# A helical minibinder against aldehyde-activating protein

The starting design was a 93-residue minibinder that lay with its third and fourth helices against strands and loops of its target, aldehyde-activating protein from a Pseudomonadota bacterium.

Target sequence, possibly one domain of the protein: MSMSYQGGCACGAIRYEISAEPLASVDCYCRDCQKESGTGHESHMVFPHAAVKLIGRGKGWEMTADSGNKKTRFFCSTCGSPVYMTFGMMPDMFAIRAASLDDPSRYNPQVITYKKRAHAWAQLNPNVPAFDEMPLR

Starting design: DEEIEEKLERLAKNELFREISKALLEILKANKSGKLKEWSPKEWFKKHIKIQEKLHELEKEVDDEDAEDFKKLRRIFIYFFFYRFGKSLGFFN

A model of the two together, with the target as the first chain:
Amino acid sequence: MSMSYQGGCACGAIRYEISAEPLASVDCYCRDCQKESGTGHESHMVFPHAAVKLIGRGKGWEMTADSGNKKTRFFCSTCGSPVYMTFGMMPDMFAIRAASLDDPSRYNPQVITYKKRAHAWAQLNPNVPAFDEMPLR
Amino acid sequence: DEEIEEKLERLAKNELFREISKALLEILKANKSGKLKEWSPKEWFKKHIKIQEKLHELEKEVDDEDAEDFKKLRRIFIYFFFYRFGKSLGFFN
Repeated sequence: MSMSYQGGCACGAIRYEISAEPLASVDCYCRDCQKESGTGHESHMVFPHAAVKLIGRGKGWEMTADSGNKKTRFFCSTCGSPVYMTFGMMPDMFAIRAASLDDPSRYNPQVITYKKRAHAWAQLNPNVPAFDEMPLR
Repeated sequence: DEEIEEKLERLAKNELFREISKALLEILKANKSGKLKEWSPKEWFKKHIKIQEKLHELEKEVDDEDAEDFKKLRRIFIYFFFYRFGKSLGFFN
């Protein structure tokens, strides 16, 4: 039995409750993630969309990945907080920013991706497997 | 790669890890044979959800003696997730 993951935006207009363990927990250093977070990386947790109960709806910003997959980043239109992301080619997948958790100490990154894009001021945990781009290359 | 297959075969000898290790071996062998192209992205995602659910339940049964091997098994699962969805399908940047 696991406790649900709860979180949302800073002002409370967007809330989620997720009744599953994450499929993946990743610190990504690609440039898109840096711009989205406003710092040197983004911490994401990926969940089955079916396990997500979402109250409120963020405003979406859609972009197209190199694969043709449409990714939509959702942020709160009231307070500006980025909260979650959805994927057009895999609607069963739902990702949150770990910083949006009510208890961010529950976040434990399993992998670091795009390490080669990290800036000199970033401090990467050496105990987390890190890849210049994606794992298995 | 070859080390991952050998590691999964060793983990499968432990009764506690056998089911999950064999499921991951099936995925690895399907990739090597080219059969992975026959599975839709949705079918892949469902299989990964099922394995994650089994990993979560198994974690409750793992003691200190098996803890390091469980960690290796979970790491292999995460690598397969990012290989398929990150590299092959391009779902992440």

From helix 3, the binder's Phe45 and Ile49 covered target Leu23 and Pro48. From helix 4, its Phe81, Phe82 and Phe85 spanned a nonpolar surface that included target Ala24, Val26, Met90 and Met93. All structures and binding effects described here were computed, not measured. Each variant was made from the incumbent, the best design so far, and compared with it.

## 1. Methionine in place of Tyr79

The binder's Tyr79, in helix 4, rested against target Phe131, Pro135 and Leu136. With methionine there, predicted affinity was about the same, and the starting design stayed. Methionine lost Phe131, while binder His48 gained target Leu23. The aromatic ring appeared dispensable.

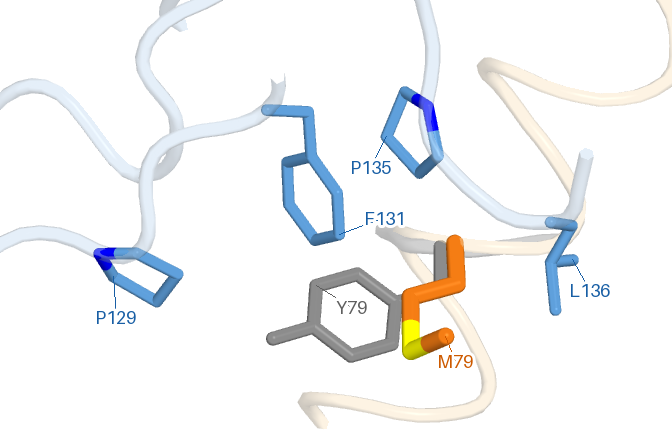
Methionine (orange) in place of Tyr79 (gray), with target Phe131, Pro135 and Leu136 in blue. Only one of the repeated predictions is pictured each time, with dashes for its possible hydrogen bonds; the text goes by what most predictions agree on, which may be fewer bonds.

## 2. Methionine in place of Arg75

A turn earlier in that helix, Arg75 touched target Pro129. The methionine variant was level with the incumbent by the score and was not kept. It preserved the contact, suggesting that a positive charge was unnecessary beside the proline.

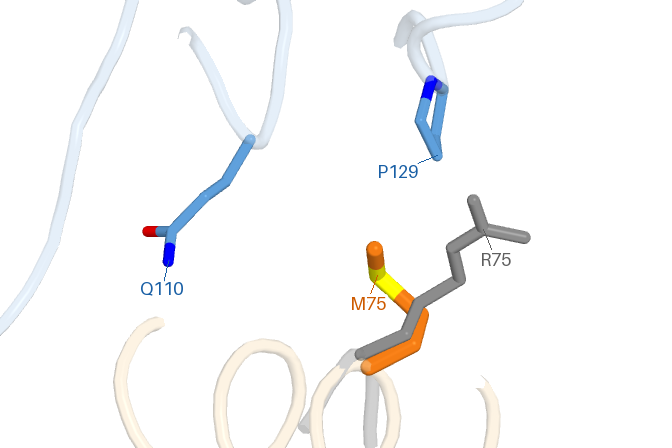
Methionine in place of Arg75, near target Gln110 and Pro129.

## 3. Isoleucine in place of Arg75

This change put a shorter, branched side chain where arginine had met target Pro129. Computed binding hardly moved, and the incumbent remained. Isoleucine also reached the proline, and a new contact between binder Ile4 and target Leu136 brought no evident benefit.

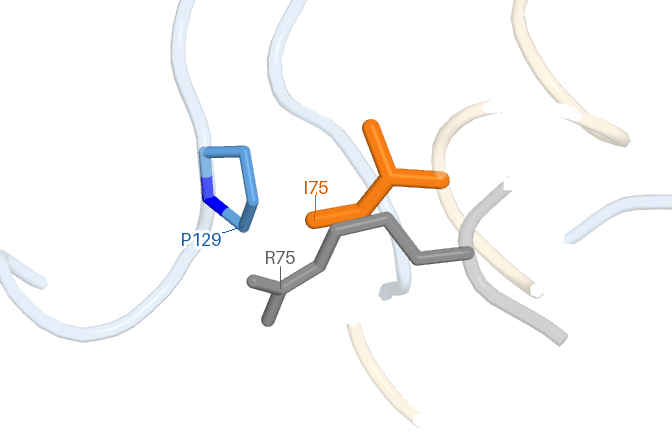
Isoleucine in place of Arg75, beside target Pro129.

## 4. Tryptophan in place of Phe45, valine in place of Phe80, isoleucine in place of Phe81

The binder's Phe45 contacted target Leu23, Pro48, Asp92 and Met93. Its Phe80 only grazed target Leu136, and its Phe81 lay on target Leu23, Ala24 and Met93. The variant was predicted to bind worse and was dropped. It could not be placed reliably on the target, and the loss could not be assigned to any one change.

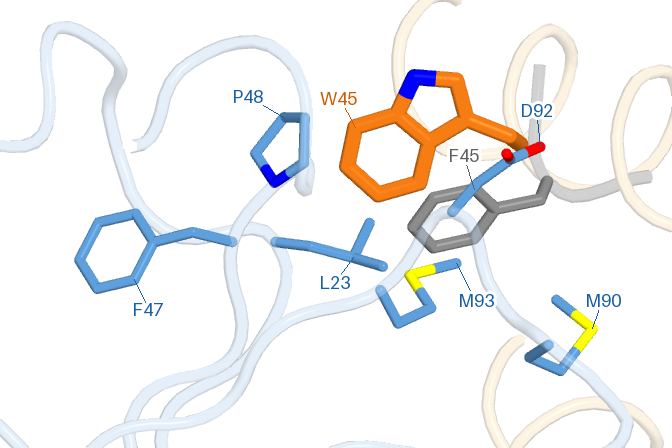
Tryptophan in place of Phe45, among target Leu23, Pro48, Asp92 and Met93.

## 5. Leucine in place of Arg75

Leucine offered another nonpolar substitute for the arginine beside target Pro129. Predicted affinity was essentially unchanged, so arginine stayed. The proline contact survived again, apparently indifferent to the shape of the side chain supplying it.

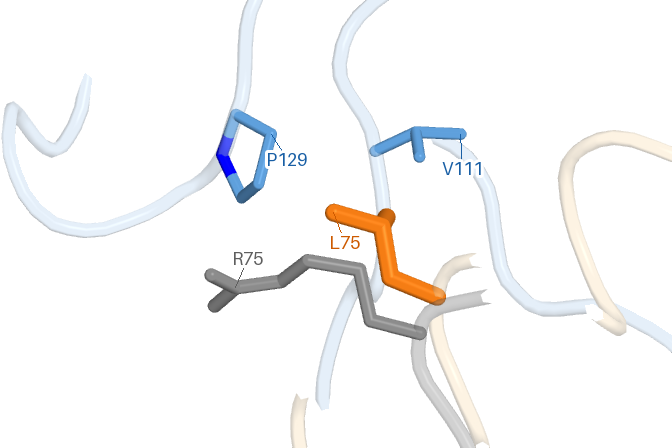
Leucine in place of Arg75, with target Val111 and Pro129.

## 6. Leucine in place of Tyr79

This change removed the ring that touched target Phe131, Pro135 and Leu136. The variant was predicted to bind about as well and was not adopted. Leucine kept those partners, although binder Ile49 lost target Pro48. As with methionine, an aliphatic side chain seemed sufficient.

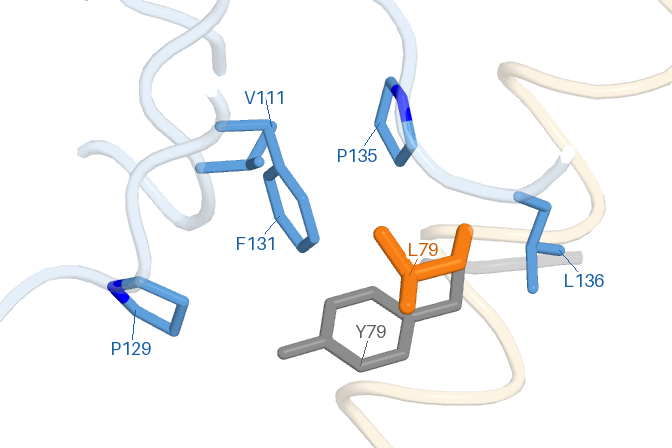
Leucine in place of Tyr79, against target Phe131, Pro135 and Leu136.

## 7. Serine in place of Phe81

A small polar side chain replaced the helix 4 ring that covered target Leu23, Ala24 and Met93. Predicted affinity decreased, and phenylalanine was retained. No dependable model of the complex emerged, but serine would plausibly leave this nonpolar patch poorly covered.

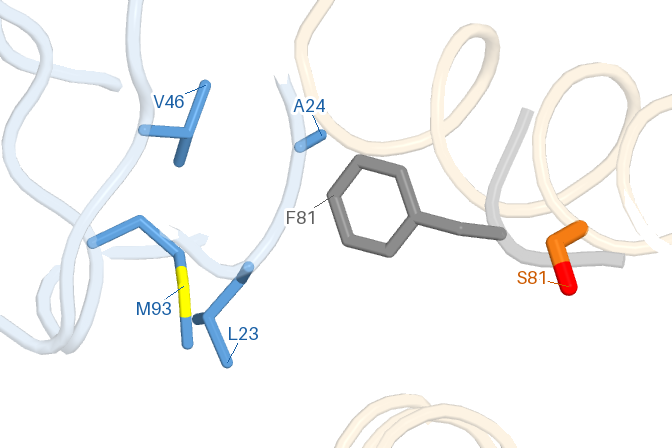
Serine in place of Phe81, with target Leu23, Ala24, Val46 and Met93.

## 8. Valine in place of Phe81

Valine presented a compact hydrocarbon where phenylalanine had met target Leu23, Ala24 and Met93. The variant was inferior by the score and was discarded. Its placement was also uncertain, but the result suggested that nonpolar character alone could not replace the ring's size and shape.

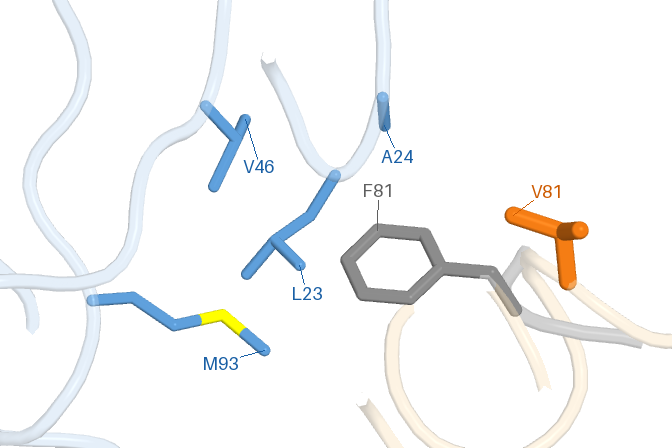
Valine in place of Phe81, with target Leu23, Ala24, Val46 and Met93.

## 9. Valine in place of Phe85

One turn further along helix 4, Phe85 lay against target Met90 and Met93. With valine, computed binding went down sharply, and the incumbent stood. The new contacts could not be established. Aromatic rings pair well with methionine side chains, an interaction that valine probably could not reproduce.

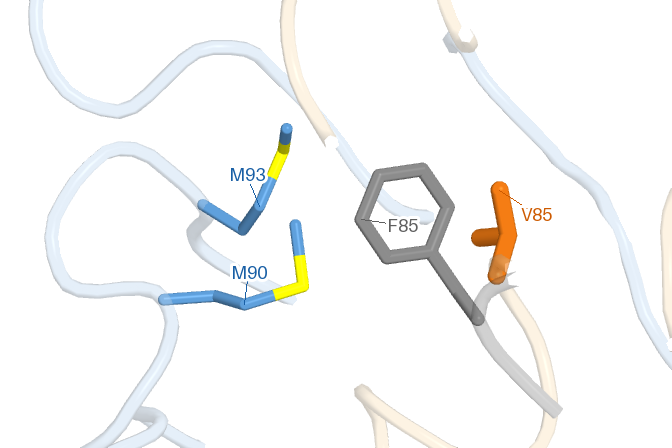
Valine in place of Phe85, near target Met90 and Met93.

## 10. Leucine in place of Phe82

The binder's Phe82, also in helix 4, touched target Ala24, Val26, Val111, Met134 and Pro135. The leucine variant was predicted to bind better and became the incumbent. Leucine kept all but Ala24. Elsewhere, the backbone of binder Leu89 gained a hydrogen bond to target Ser67, and binder Phe92 reached target His44. The smaller side chain may have let the end of the binder settle more closely.

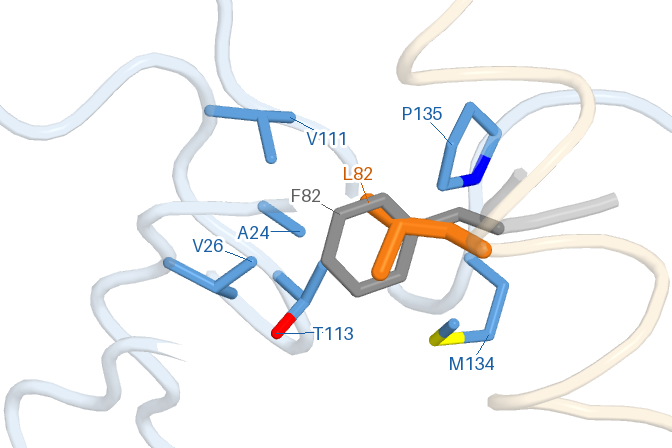
Leucine in place of Phe82, among target Val26, Val111, Met134 and Pro135.

## 11. Tyrosine in place of Ser88

Near the end of helix 4, Ser88 merely brushed target Ser67. With tyrosine, predicted affinity increased, and the change was carried forward. The ring met target Asn69, Met89 and Met90, and the backbone of binder Lys87 hydrogen-bonded to that asparagine. Binder Leu89 gained target Val46 and moved its backbone bond from target Ser67 to Lys71.

In exchange, binder Gln52 lost its hydrogen bond to the backbone of target Pro22, and binder Phe85 lost target Met93. Covering surface beyond serine's reach probably outweighed those losses.

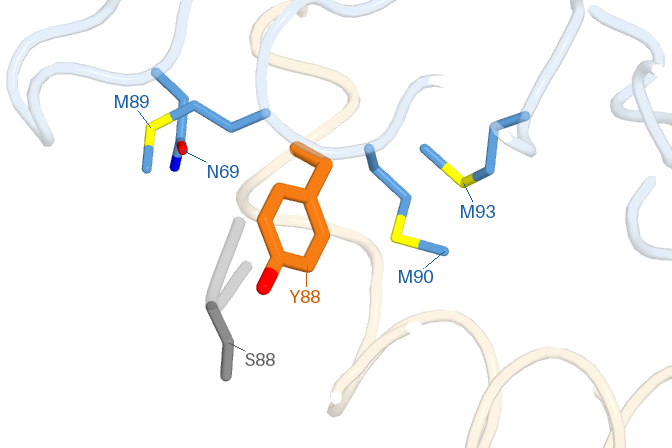
Tyrosine in place of Ser88, near target Asn69, Met89 and Met90, with the old binder overlaid on the new pose.

## 12. Glutamate in place of Lys42

Lys42, in helix 3, touched target Asp92. Reversing its charge left predicted affinity about the same, and lysine stayed. Glutamate only skimmed target Met90 and Asp92, and binder Gln52 lost target Glu21. The original pairing of opposite charges apparently contributed little.

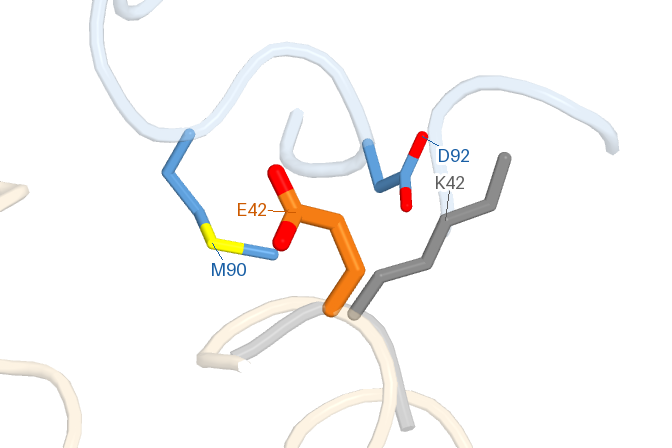
Glutamate in place of Lys42, near target Met90 and Asp92.

## 13. Lysine in place of Phe91

In the binder's terminal loop, Phe91 contacted target Cys28, Cys33 and His44. The lysine variant was comparable by the score and was not kept. Lysine lay against target Met63 instead, nearby backbone hydrogen bonds rearranged, and binder Leu89 lost target Val46. The tail may have had alternative placements of similar worth.

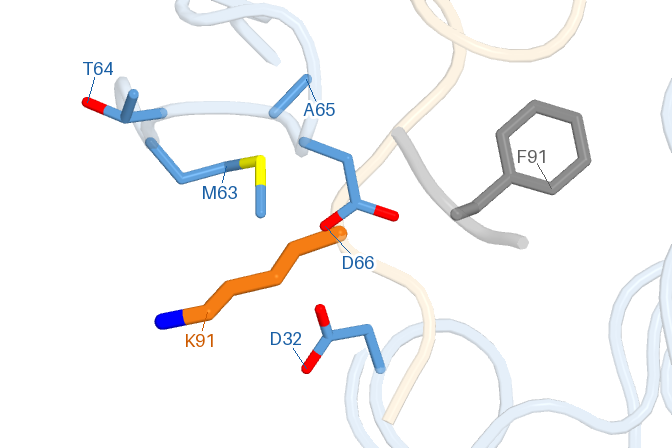
Lysine in place of Phe91, near target Asp32, Met63 and Ala65, with the old binder overlaid on the new pose.

## 14. Leucine in place of Arg75, valine in place of Ile78, glutamate in place of Tyr83

Along helix 4, Arg75 touched target Pro129, Ile78 met target Gln110, and Tyr83 lay against target Leu136 and Arg137. The variant was superior by the score, and all three changes entered the incumbent. These positions kept their partners except Arg137, while binder Tyr79 gained target Val111. The contacts did not clearly explain the gain. Leu75 had been neutral alone in the starting design, and neither other change was isolated.

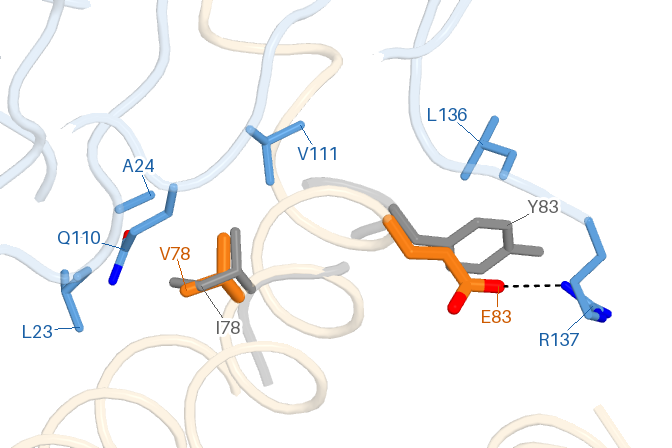
Valine in place of Ile78 and glutamate in place of Tyr83, with target Gln110, Val111, Leu136 and Arg137.

## 15. Methionine in place of Phe85

The incumbent's Phe85 now rested on target Met90. With methionine, predicted affinity was far lower, and the ring was retained. Methionine turned to target Val46 and Met93. Other helix 4 residues gained contacts, but helix 3 lost some with target Ser2, Glu21 and Asp92. Together with the valine result, this suggested that a rigid ring helped seat the binder.

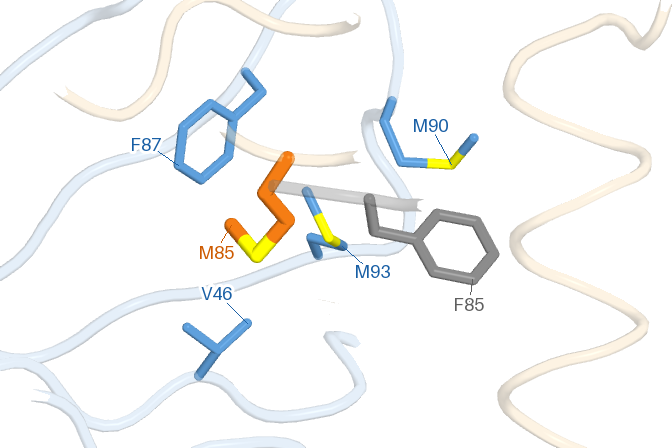
Methionine in place of Phe85, among target Val46, Phe87, Met90 and Met93.

## 16. Tyrosine in place of Asn93

The binder's last residue, Asn93, hydrogen-bonded through its backbone to target Arg31 and Arg117. Computed binding held roughly steady with tyrosine, and asparagine stayed. The ring lay against target Arg31 and Asp32, and only the bond to Arg117 persisted, perhaps an even trade.

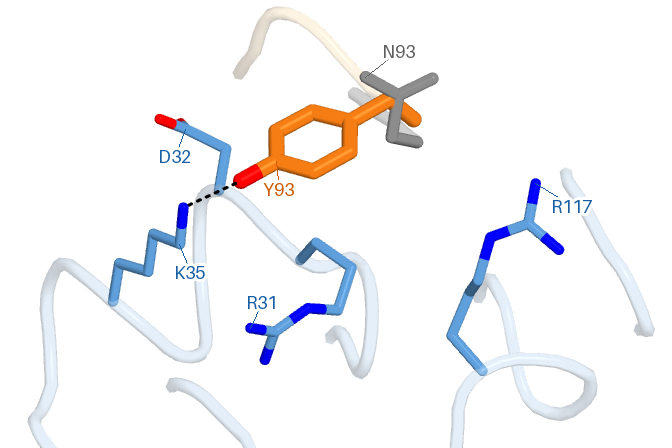
Tyrosine in place of Asn93, near target Arg31, Asp32 and Arg117.

## 17. Phenylalanine in place of Gln52

Gln52, in helix 3, touched target Glu21 and Leu23. The phenylalanine variant was predicted to bind worse and was set aside. The ring added target Pro22, but binder His56 lost target Ser2 and Glu21, and binder Lys42 lost target Asp92. Its bulk may have disturbed helix 3, despite new contacts along helix 4.

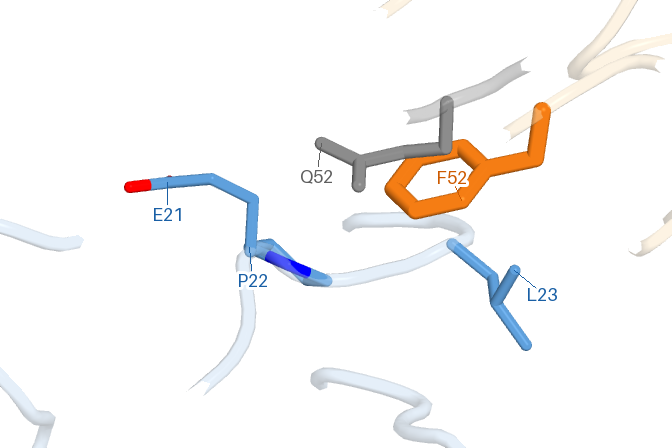
Phenylalanine in place of Gln52, beside target Glu21, Pro22 and Leu23.

## 18. Phenylalanine in place of Gln52, methionine in place of both Phe85 and Leu89

The binder's Gln52 met target Glu21 and Leu23, and its Phe85 met target Met90. Its Leu89 nestled against target Val46, Phe87 and Met93, with a backbone bond to Lys71. Computed binding went down, leaving the incumbent in place.

The binder shifted, and its Met85 took over the leucine's nonpolar partners, while its Met89 touched target Met90 and made a backbone bond to target Asn69. Binder Lys42 and His56 lost the same contacts as in variant 17. The decline was smaller than with Met85 alone, so the rearrangement may have partly compensated.

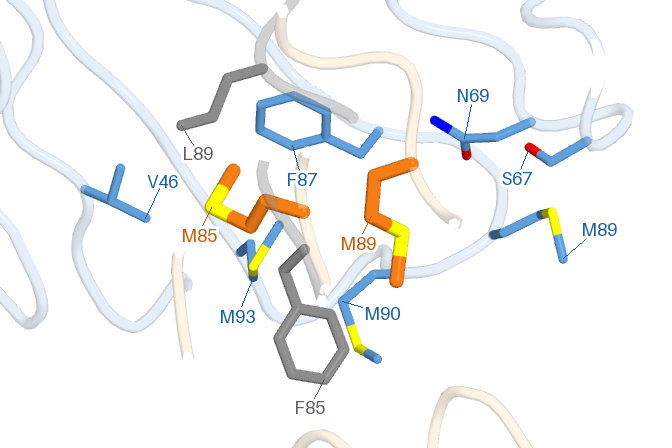
Methionine in place of Leu89 and Phe85, near target Val46, Asn69, Phe87, Met90 and Met93, with the old binder overlaid on the new pose.

## 19. Tyrosine in place of Phe81

This change added a hydroxyl to the ring that now lay on target Leu23, Ala24 and Val46. Predicted affinity decreased greatly, and phenylalanine stayed. Tyrosine kept the same neighbours, though some contacts elsewhere were lost, including the backbone bond from binder Lys87 to target Asn69. A likely cost was burying a polar group against hydrocarbon.

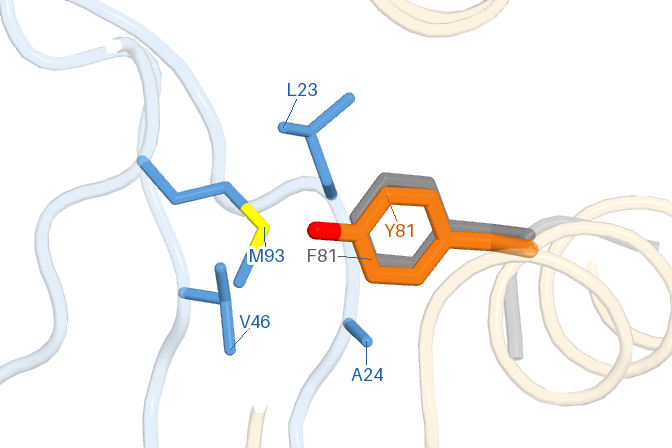
Tyrosine in place of Phe81, with target Leu23, Ala24, Val46 and Met93.

## The resulting design and what the target wants

The best design was variant 14, which carried Leu75, Val78, Leu82, Glu83 and Tyr88. It was predicted to bind far better than the starting design, with a confidently modelled interface.

Final sequence: DEEIEEKLERLAKNELFREISKALLEILKANKSGKLKEWSPKEWFKKHIKIQEKLHELEKEVDDEDAEDFKKLRLIFVYFFLERFGKYLGFFN

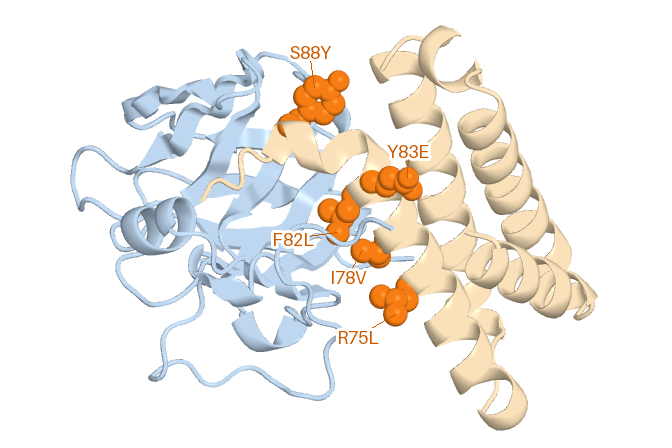
The final complex, with the target pale blue, the binder pale orange and side chains that differ from the start as orange spheres.

The predictions favored a largely nonpolar face on binder helix 4. Phenylalanine was preferred at position 81, over target Leu23, Ala24 and Val46, and at 85, against target Met90. Leucine suited position 82 better than phenylalanine, and tyrosine at 88 extended the interface to target Asn69 and Met89. Binder Leu75, Val78 and Glu83 were favored as a set. Its Phe45 and Leu89 made broad nonpolar contacts, though neither was changed alone.

Binder positions 42, 75, 79, 91 and 93 tolerated the single changes tried, without gain. The predictions argued against smaller side chains or an added hydroxyl at 81, valine or methionine at 85, and phenylalanine in place of Gln52.